Engineer: The target is a hemerythrin-like domain-containing protein from Nitrosomonadales: MIEYFAGGMMELEWSEQLSVGNETIDSEHRNVLKVINEVESAIRAKDSSNLPRLLEQLEDCVGVHFADEEQIAQAIGFDFTHNKLEHQYVQNELRHMREELVAGNGSWSESAALHYSYFLSEWMIEHILQEDMLMKPALQTYPYDFKPG

The starting design is an 83-residue minibinder: MINFKARKFSKEELQEILEAIKRFLGDHISKDQLENLFAFAGGSDERYAERFARRFGRFVERYRDELTEEQLEELERLFQKRN

Predicted complex (target, then binder):
């Protein structure tokens, strides 16, 4: 049984409780959430003309975000081993989403669309709350606007 | 949706599940998709065991129409209990 019905139930909103205590990471989380919501809306609307562009935008901003997280984690001495596994999984899934969409001329099968919609909402929640939030105790010993290098 | 429960797997159990997926769905998935599905399978961390179980369930549900009832029952048996 599919747990999610409408894109509105899968929409993610920023709140201060999602802050991990770093300006770059928090800003990138807000941006990724916005793009995920746009992708979810396009899936719901079956918007084949915009969905390829939105997926490229998502893949790009996630790639930048993951690279920035790794640099910050390295600078504060946080063990990033499991985060790298999750990052690799997510980037592979986004690539498969895009490649399958291109092969389908801007659309997926219904089962693929539901799978990818569920993946996006579940992943972002897990990423913030179960991965990046683990860095918060260390990040709080640095200025909010800390940047490596 | 199929609800697989998190547990620890031996290497032999994971290999059996992997081989079953290859036999049942090999024409529908790439090697990269299969490797990605099992990325968290070997960890002992309960969070990653739960994550693996959810992702495996979503994967099987995505390809439900390509599986016979017997194949689905075999995947459930391998994942959730030993026989």
């Amino acid at each position: 049984m599919i747990e999610y019905f409408a894109g509105g139930m899968m929409e993610l909103e920023w709140s201060e409780q999602l802050s991990v205590g770093n300006e770059t990471i928090d800003s990138e989380h807000r941006n990724v959430l916005k793009v995920i919501n746009e992708v979810e809306s396009a899936i719901r609307a079956k918007d084949s003309s915009n969905l390829p562009r939105l997926l490229e935008q998502l893949e790009d901003c996630v790639g930048v975000h993951f690279a920035d997280e790794e640099q910050i984690a390295q600078a504060i001495g946080f063990d990033f081993t499991h985060n790298k596994l999750e990052h690799q999984y997510v980037q592979n899934e986004l690539r498969h989403m895009r490649e399958e969409l291109v092969a389908g001329n801007g659309s997926w099968s219904e089962s693929a669309a539901l799978h990818y919609s569920y993946f996006l909402s579940e992943w972002m929640i897990e990423h913030i709350l179960q991965e990046d939030m683990l860095m918060k105790p260390a990040l709080q010993t640095y200025p909010y606007d800390f940047k490596p290098g | 949706m199929i609800n697989f429960k998190a547990r620890k797997f031996s290497k032999e159990e994971l290999q059996e599940i992997l081989e079953a997926i290859k036999r049942f769905l090999g024409d529908h998935i790439s090697k990269d998709q299969l490797e990605n599905l099992f990325a968290f399978a070997g960890g002992s961390d309960e969070r990653y065991a739960e994550r693996f179980a959810r992702r495996f369930g979503r994967f099987v549900e995505r390809y439900r129409d390509e599986l016979t009832e017997e194949q689905l029952e075999e995947l459930e048996r391998l994942f959730q209990k030993r026989n």

How does it sit?

Analyst: All structures and binding effects here are predictions, not experimental measurements. On binder helix 2, Q33, N36 and F40 lie along the target from L85 to H96. Helix 3 presents arginines to target E86, E100, E122, E126 and E131, and rests Y48 against target H82.

Engineer: What does the binder replacement R54->K do in helix 3?

Analyst: It ranks about the same, so the start remains the running best. Lysine keeps the positive charge and the salt bridge to target E126.

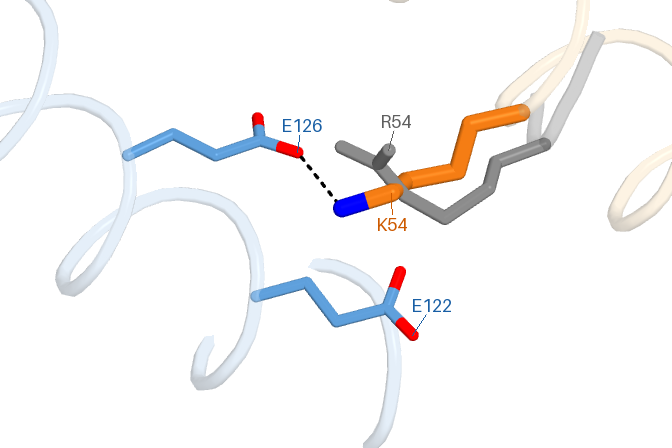
R54->K near target E122 and E126, with the old side chain gray, the new one orange and target residues blue. Here and below, any dashes link polar atoms that lie close in one sampled model; some don't hold up in repeat predictions, and the text doesn't count them.

Engineer: What about M1->S, R47->H, R54->A and R62->K together?

Analyst: That variant ranks lower. Loop position 1 has no steady contact either way. In helix 3, H47 loses the hydrogen bond to target Q130's backbone, while K62 still pairs with target E100. Binder positions 51, 54 and 55 all lose salt bridges to target E126, a plausible cost, though no replacement is isolated.

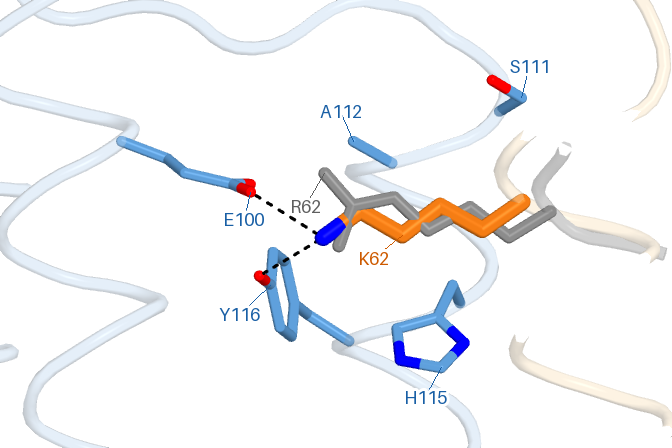
R62->K among target E100, H115 and Y116.

Engineer: And N3->R, Q33->R, N36->D and E61->F?

Analyst: The calculation favors this set, which becomes the running best. The pose shifts. On helix 2, R33 keeps glutamine's contact with target H96 and adds salt bridges to E93 and E100 and a hydrogen bond to Y116. D36 still bonds to target N92, but no longer to E93. On helix 3, F61 settles against target L114, H115 and Y118, where glutamate had no steady contact. Loop residue R3 makes none. Charge pairing and nonpolar packing may both contribute.

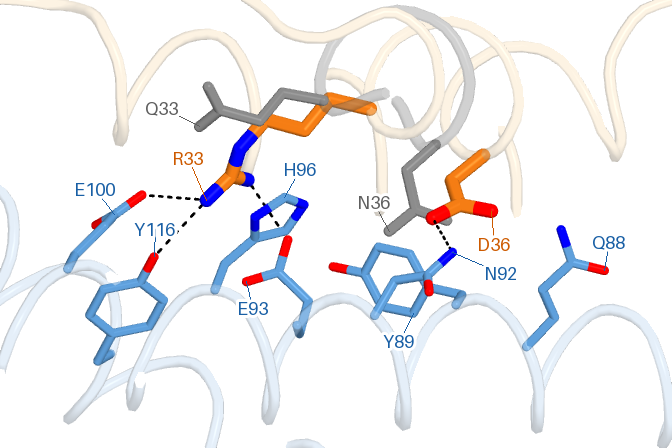
N36->D and Q33->R facing target N92, E93, H96 and E100.

Engineer: From there, how do R33->K, Y48->A, F61->R and R62->D fare?

Analyst: They are far inferior by the score, and no reliable pose emerges. They remove rings that lay against target H82 and the L114 patch, and reverse a charge facing target E100. Any of these changes could matter.

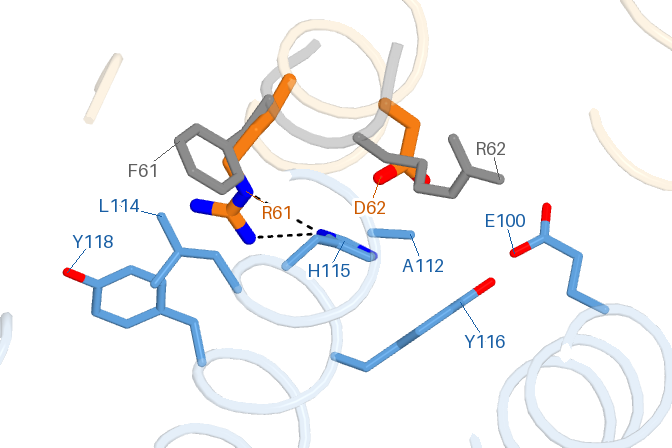
F61->R and R62->D near target E100, L114, H115 and Y118.

Engineer: What about R33->M alone?

Analyst: It is expected to be a much weaker binder, again without a dependable pose. Methionine is long but uncharged, which suggests that arginine's polar links to target E93, E100 and Y116 anchor helix 2.

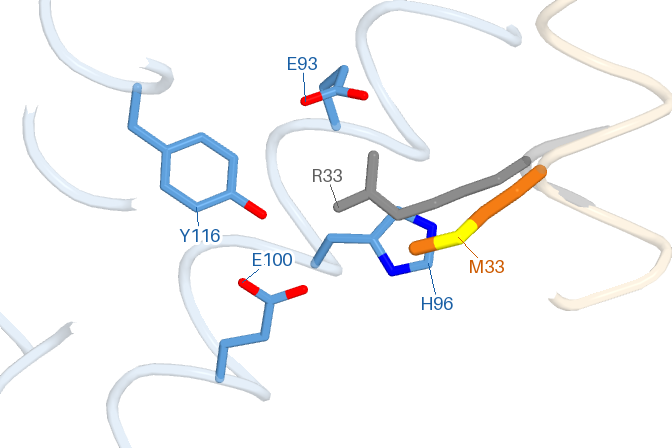
R33->M laid onto the earlier pose, beside target E93, H96, E100 and Y116.

Engineer: How does the trial of D32->L, R51->K, R55->H and R58->V turn out?

Analyst: The predicted effect is negative. On helix 2, L32 gives up a salt bridge to target R95 and a hydrogen bond to H96. On helix 3, V58 gives up bridges to target E122 and E126, while K51 and H55 still reach target E86. The lost charge pairs may explain the drop.

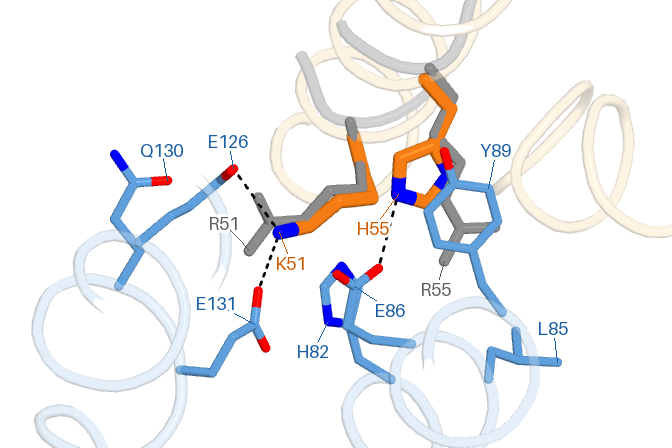
R51->K and R55->H near target H82, E86, Y89 and E131.

Engineer: And R51->K with R54->K?

Analyst: This pair ranks higher and joins the running best. K51 keeps salt bridges to target E86 and E131, lets go of E126 and leans on H82. K54 pairs with target E122 as well as E126. The shorter side chains may fit this acidic stretch better together, although R54->K alone is neutral in the starting design.

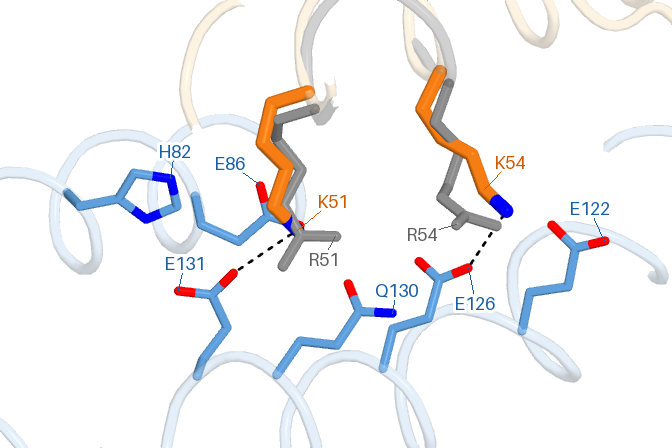
R51->K and R54->K with target H82, E86, E122, E126 and E131.

Engineer: What of R3->K, F40->Y, K51->R and K54->R?

Analyst: The ranking hardly moves, and the running best stays. The arginines lose salt bridges to target E86 and E122, while Y40 on helix 2 trades contact with target H82 for a hydrogen bond to E86. K3 has no steady partner. Gains and losses may cancel.

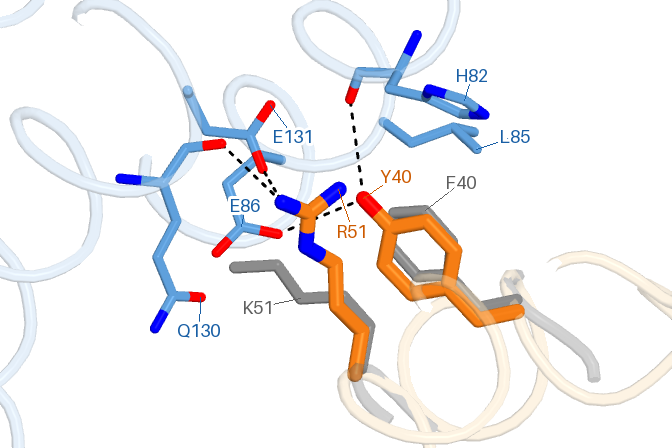
K51->R and F40->Y near target H82, L85, E86 and E131.

Engineer: What does G43->L do in the loop between helices 2 and 3?

Analyst: It is disfavored by the calculation. Neither residue steadily touches the target, yet binder D32, D36 and F40 lose contacts with target H96, Y89 and H82, respectively. The effect seems indirect.

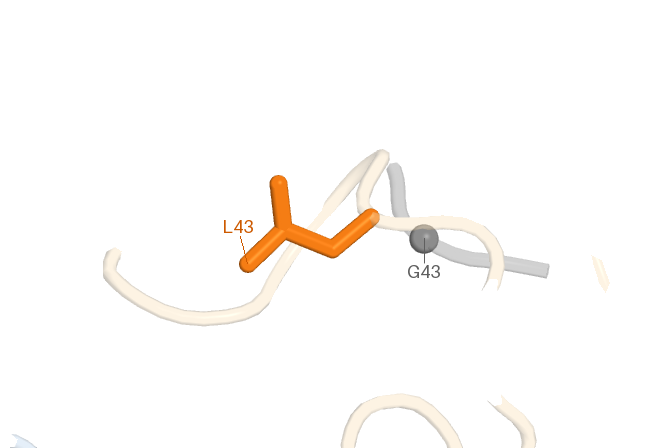
G43->L, with no target residue close enough to draw.

Engineer: And R55->G in helix 3?

Analyst: The predicted effect is neutral, so it is not kept. Glycine loses the salt bridge to target E86, the hydrogen bond to L85's backbone and most contact with Y89. The contacts do not explain why this is tolerated.

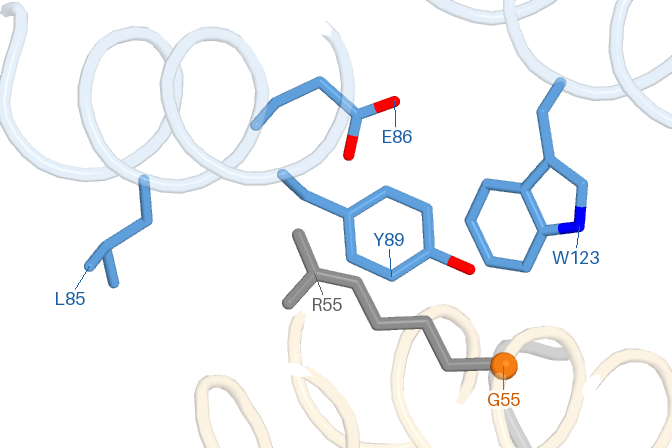
R55->G beside target L85, E86 and Y89.

Engineer: How about F59->L in the same helix?

Analyst: It is superior by the score and becomes the running best. Neither side chain has a lasting target contact, and binder R55 loses its bond to target L85's backbone. Altered packing within the binder might be responsible, but the contacts give no explanation.

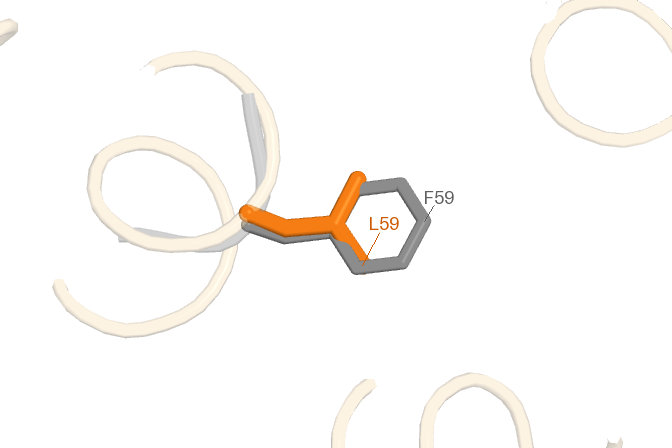
F59->L, with no target residue near enough to show.

Engineer: What happens with R47->P, Y48->F, F61->W and D65->Y, all in helix 3?

Analyst: The design ranks far lower. P47 loses arginine's links to target H82 and E131, and proline may disturb the helix. F48 keeps target H82 but loses L85, and W61 keeps target L114 but loses H115 and Y118. Position 65 still only grazes target S111. The blame cannot be assigned to one replacement.

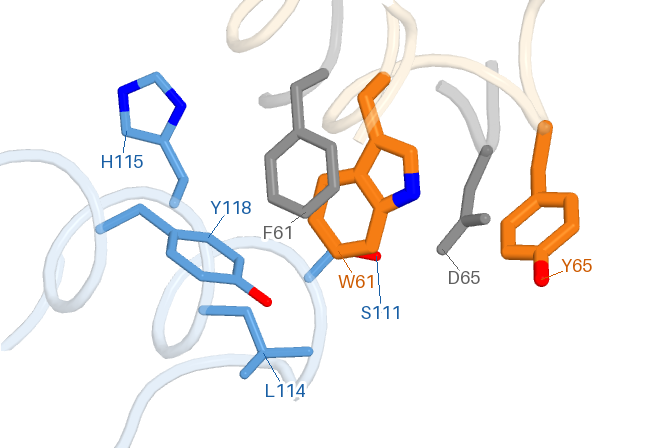
F61->W and D65->Y near target S111, L114, H115 and Y118.

Engineer: And G43->L with R58->L?

Analyst: A weaker binder is expected. Loop residue L43 now reaches target H82 and L85, and L58 lies against target H115, Y118 and F119. That packing apparently fails to offset the losses, which include R58's salt bridges to target E122 and E126 and its hydrogen bond to Y89.

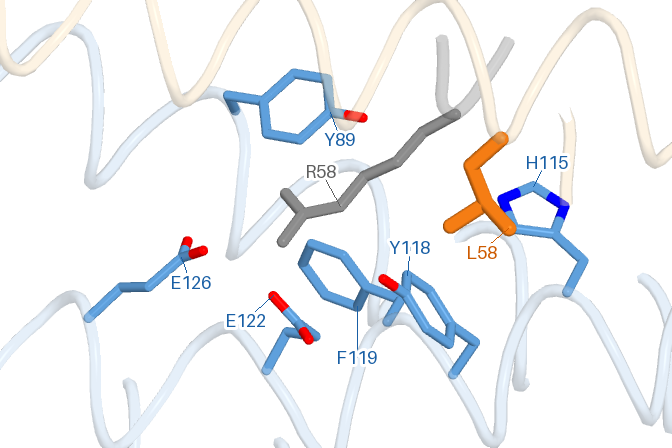
R58->L among target H115, Y118, F119, E122 and E126.

Engineer: What about R33->K with R62->Y?

Analyst: The calculation strongly disfavors them and finds no trustworthy pose. Both arginines pair with target E100 in the running best. Tyrosine has no charge, and lysine has less reach and fewer hydrogen-bond donors, so either could undermine that anchor.

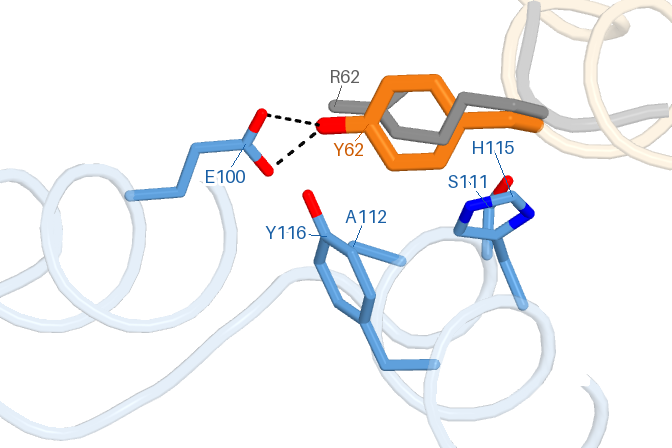
R62->Y near target E100, A112 and H115.

Engineer: And R58->L by itself?

Analyst: It is inferior by the score. Leucine touches target Y118 and makes a backbone hydrogen bond to H115, but cannot pair with E122 or E126. Together with the valine trial, this suggests that position 58 needs its charge.

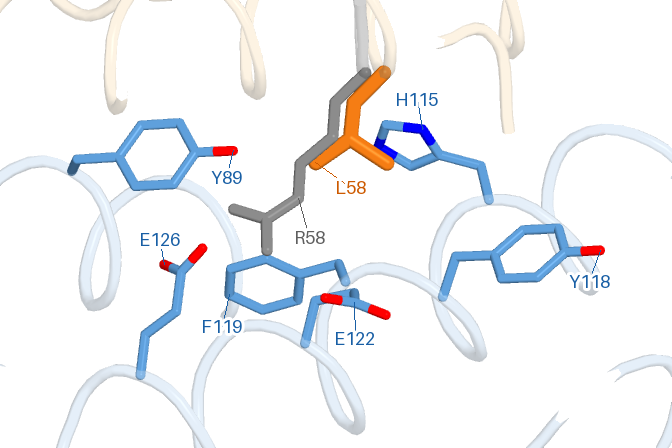
R58->L beside target Y89, H115, Y118, E122 and E126.

Engineer: How do G43->L and Y48->G compare?

Analyst: They rank about level with the running best, which stays. Removing the ring at 48 gives up packing against target H82 and L85, but L43 covers those same residues, perhaps standing in for it.

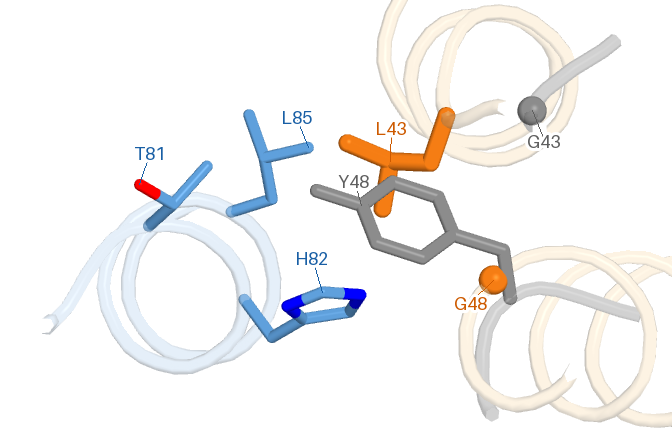
Y48->G and G43->L near target T81, H82 and L85.

Engineer: What about D32->L with Y48->N?

Analyst: The predicted effect is strongly negative. L32 loses its hold on target R95 and H96. The small, polar N48 only brushes target H82, and binder F40 and K51 lose that histidine too. Weakening both patches at once may explain the size of the drop.

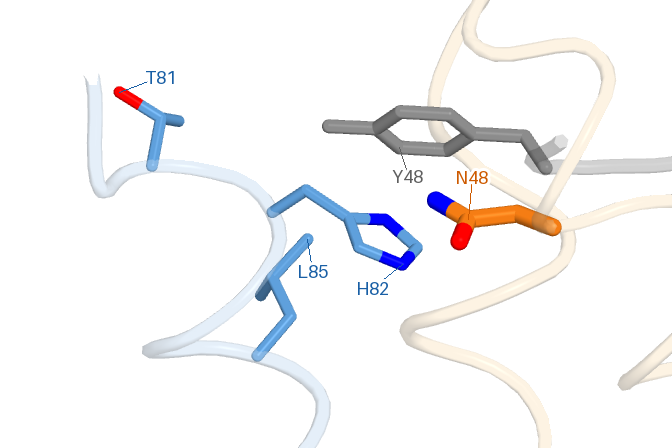
Y48->N beside target T81, H82 and L85.

Engineer: Which design is best overall?

Analyst: The one carrying N3->R, Q33->R, N36->D, R51->K, R54->K, F59->L and E61->F: MIRFKARKFSKEELQEILEAIKRFLGDHISKDRLEDLFAFAGGSDERYAEKFAKRFGRLVFRYRDELTEEQLEELERLFQKRN

It ranks far higher than the start, and its interface is predicted with confidence.

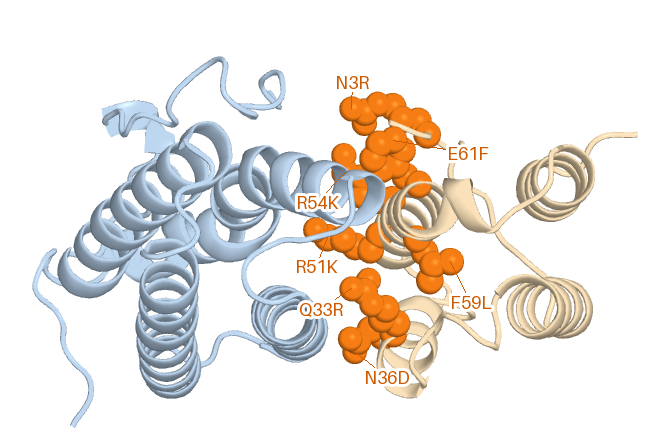
The final complex, with the target pale blue, the binder pale orange and changed side chains as orange spheres.

Engineer: What does this target want from a binder?

Analyst: The predictions favor positive side chains facing its glutamates. Single replacements support binder R33, against target E93 and E100, and R58, against target E122 and E126. Combined replacements suggest keeping positive charge at binder 47 and 62, lysines at 51 and 54, and D32 opposite target R95.

They also favor nonpolar cover, with binder F61 on target L114, H115 and Y118, and binder F40 and Y48 on target H82 and L85, though none is tested alone. Leucine is preferred to phenylalanine at binder 59, while 55 tolerates glycine. They argue against neutralizing binder 33 or 58, adding leucine at 43 alone, or stripping the cover from target H82 and L85 without a substitute.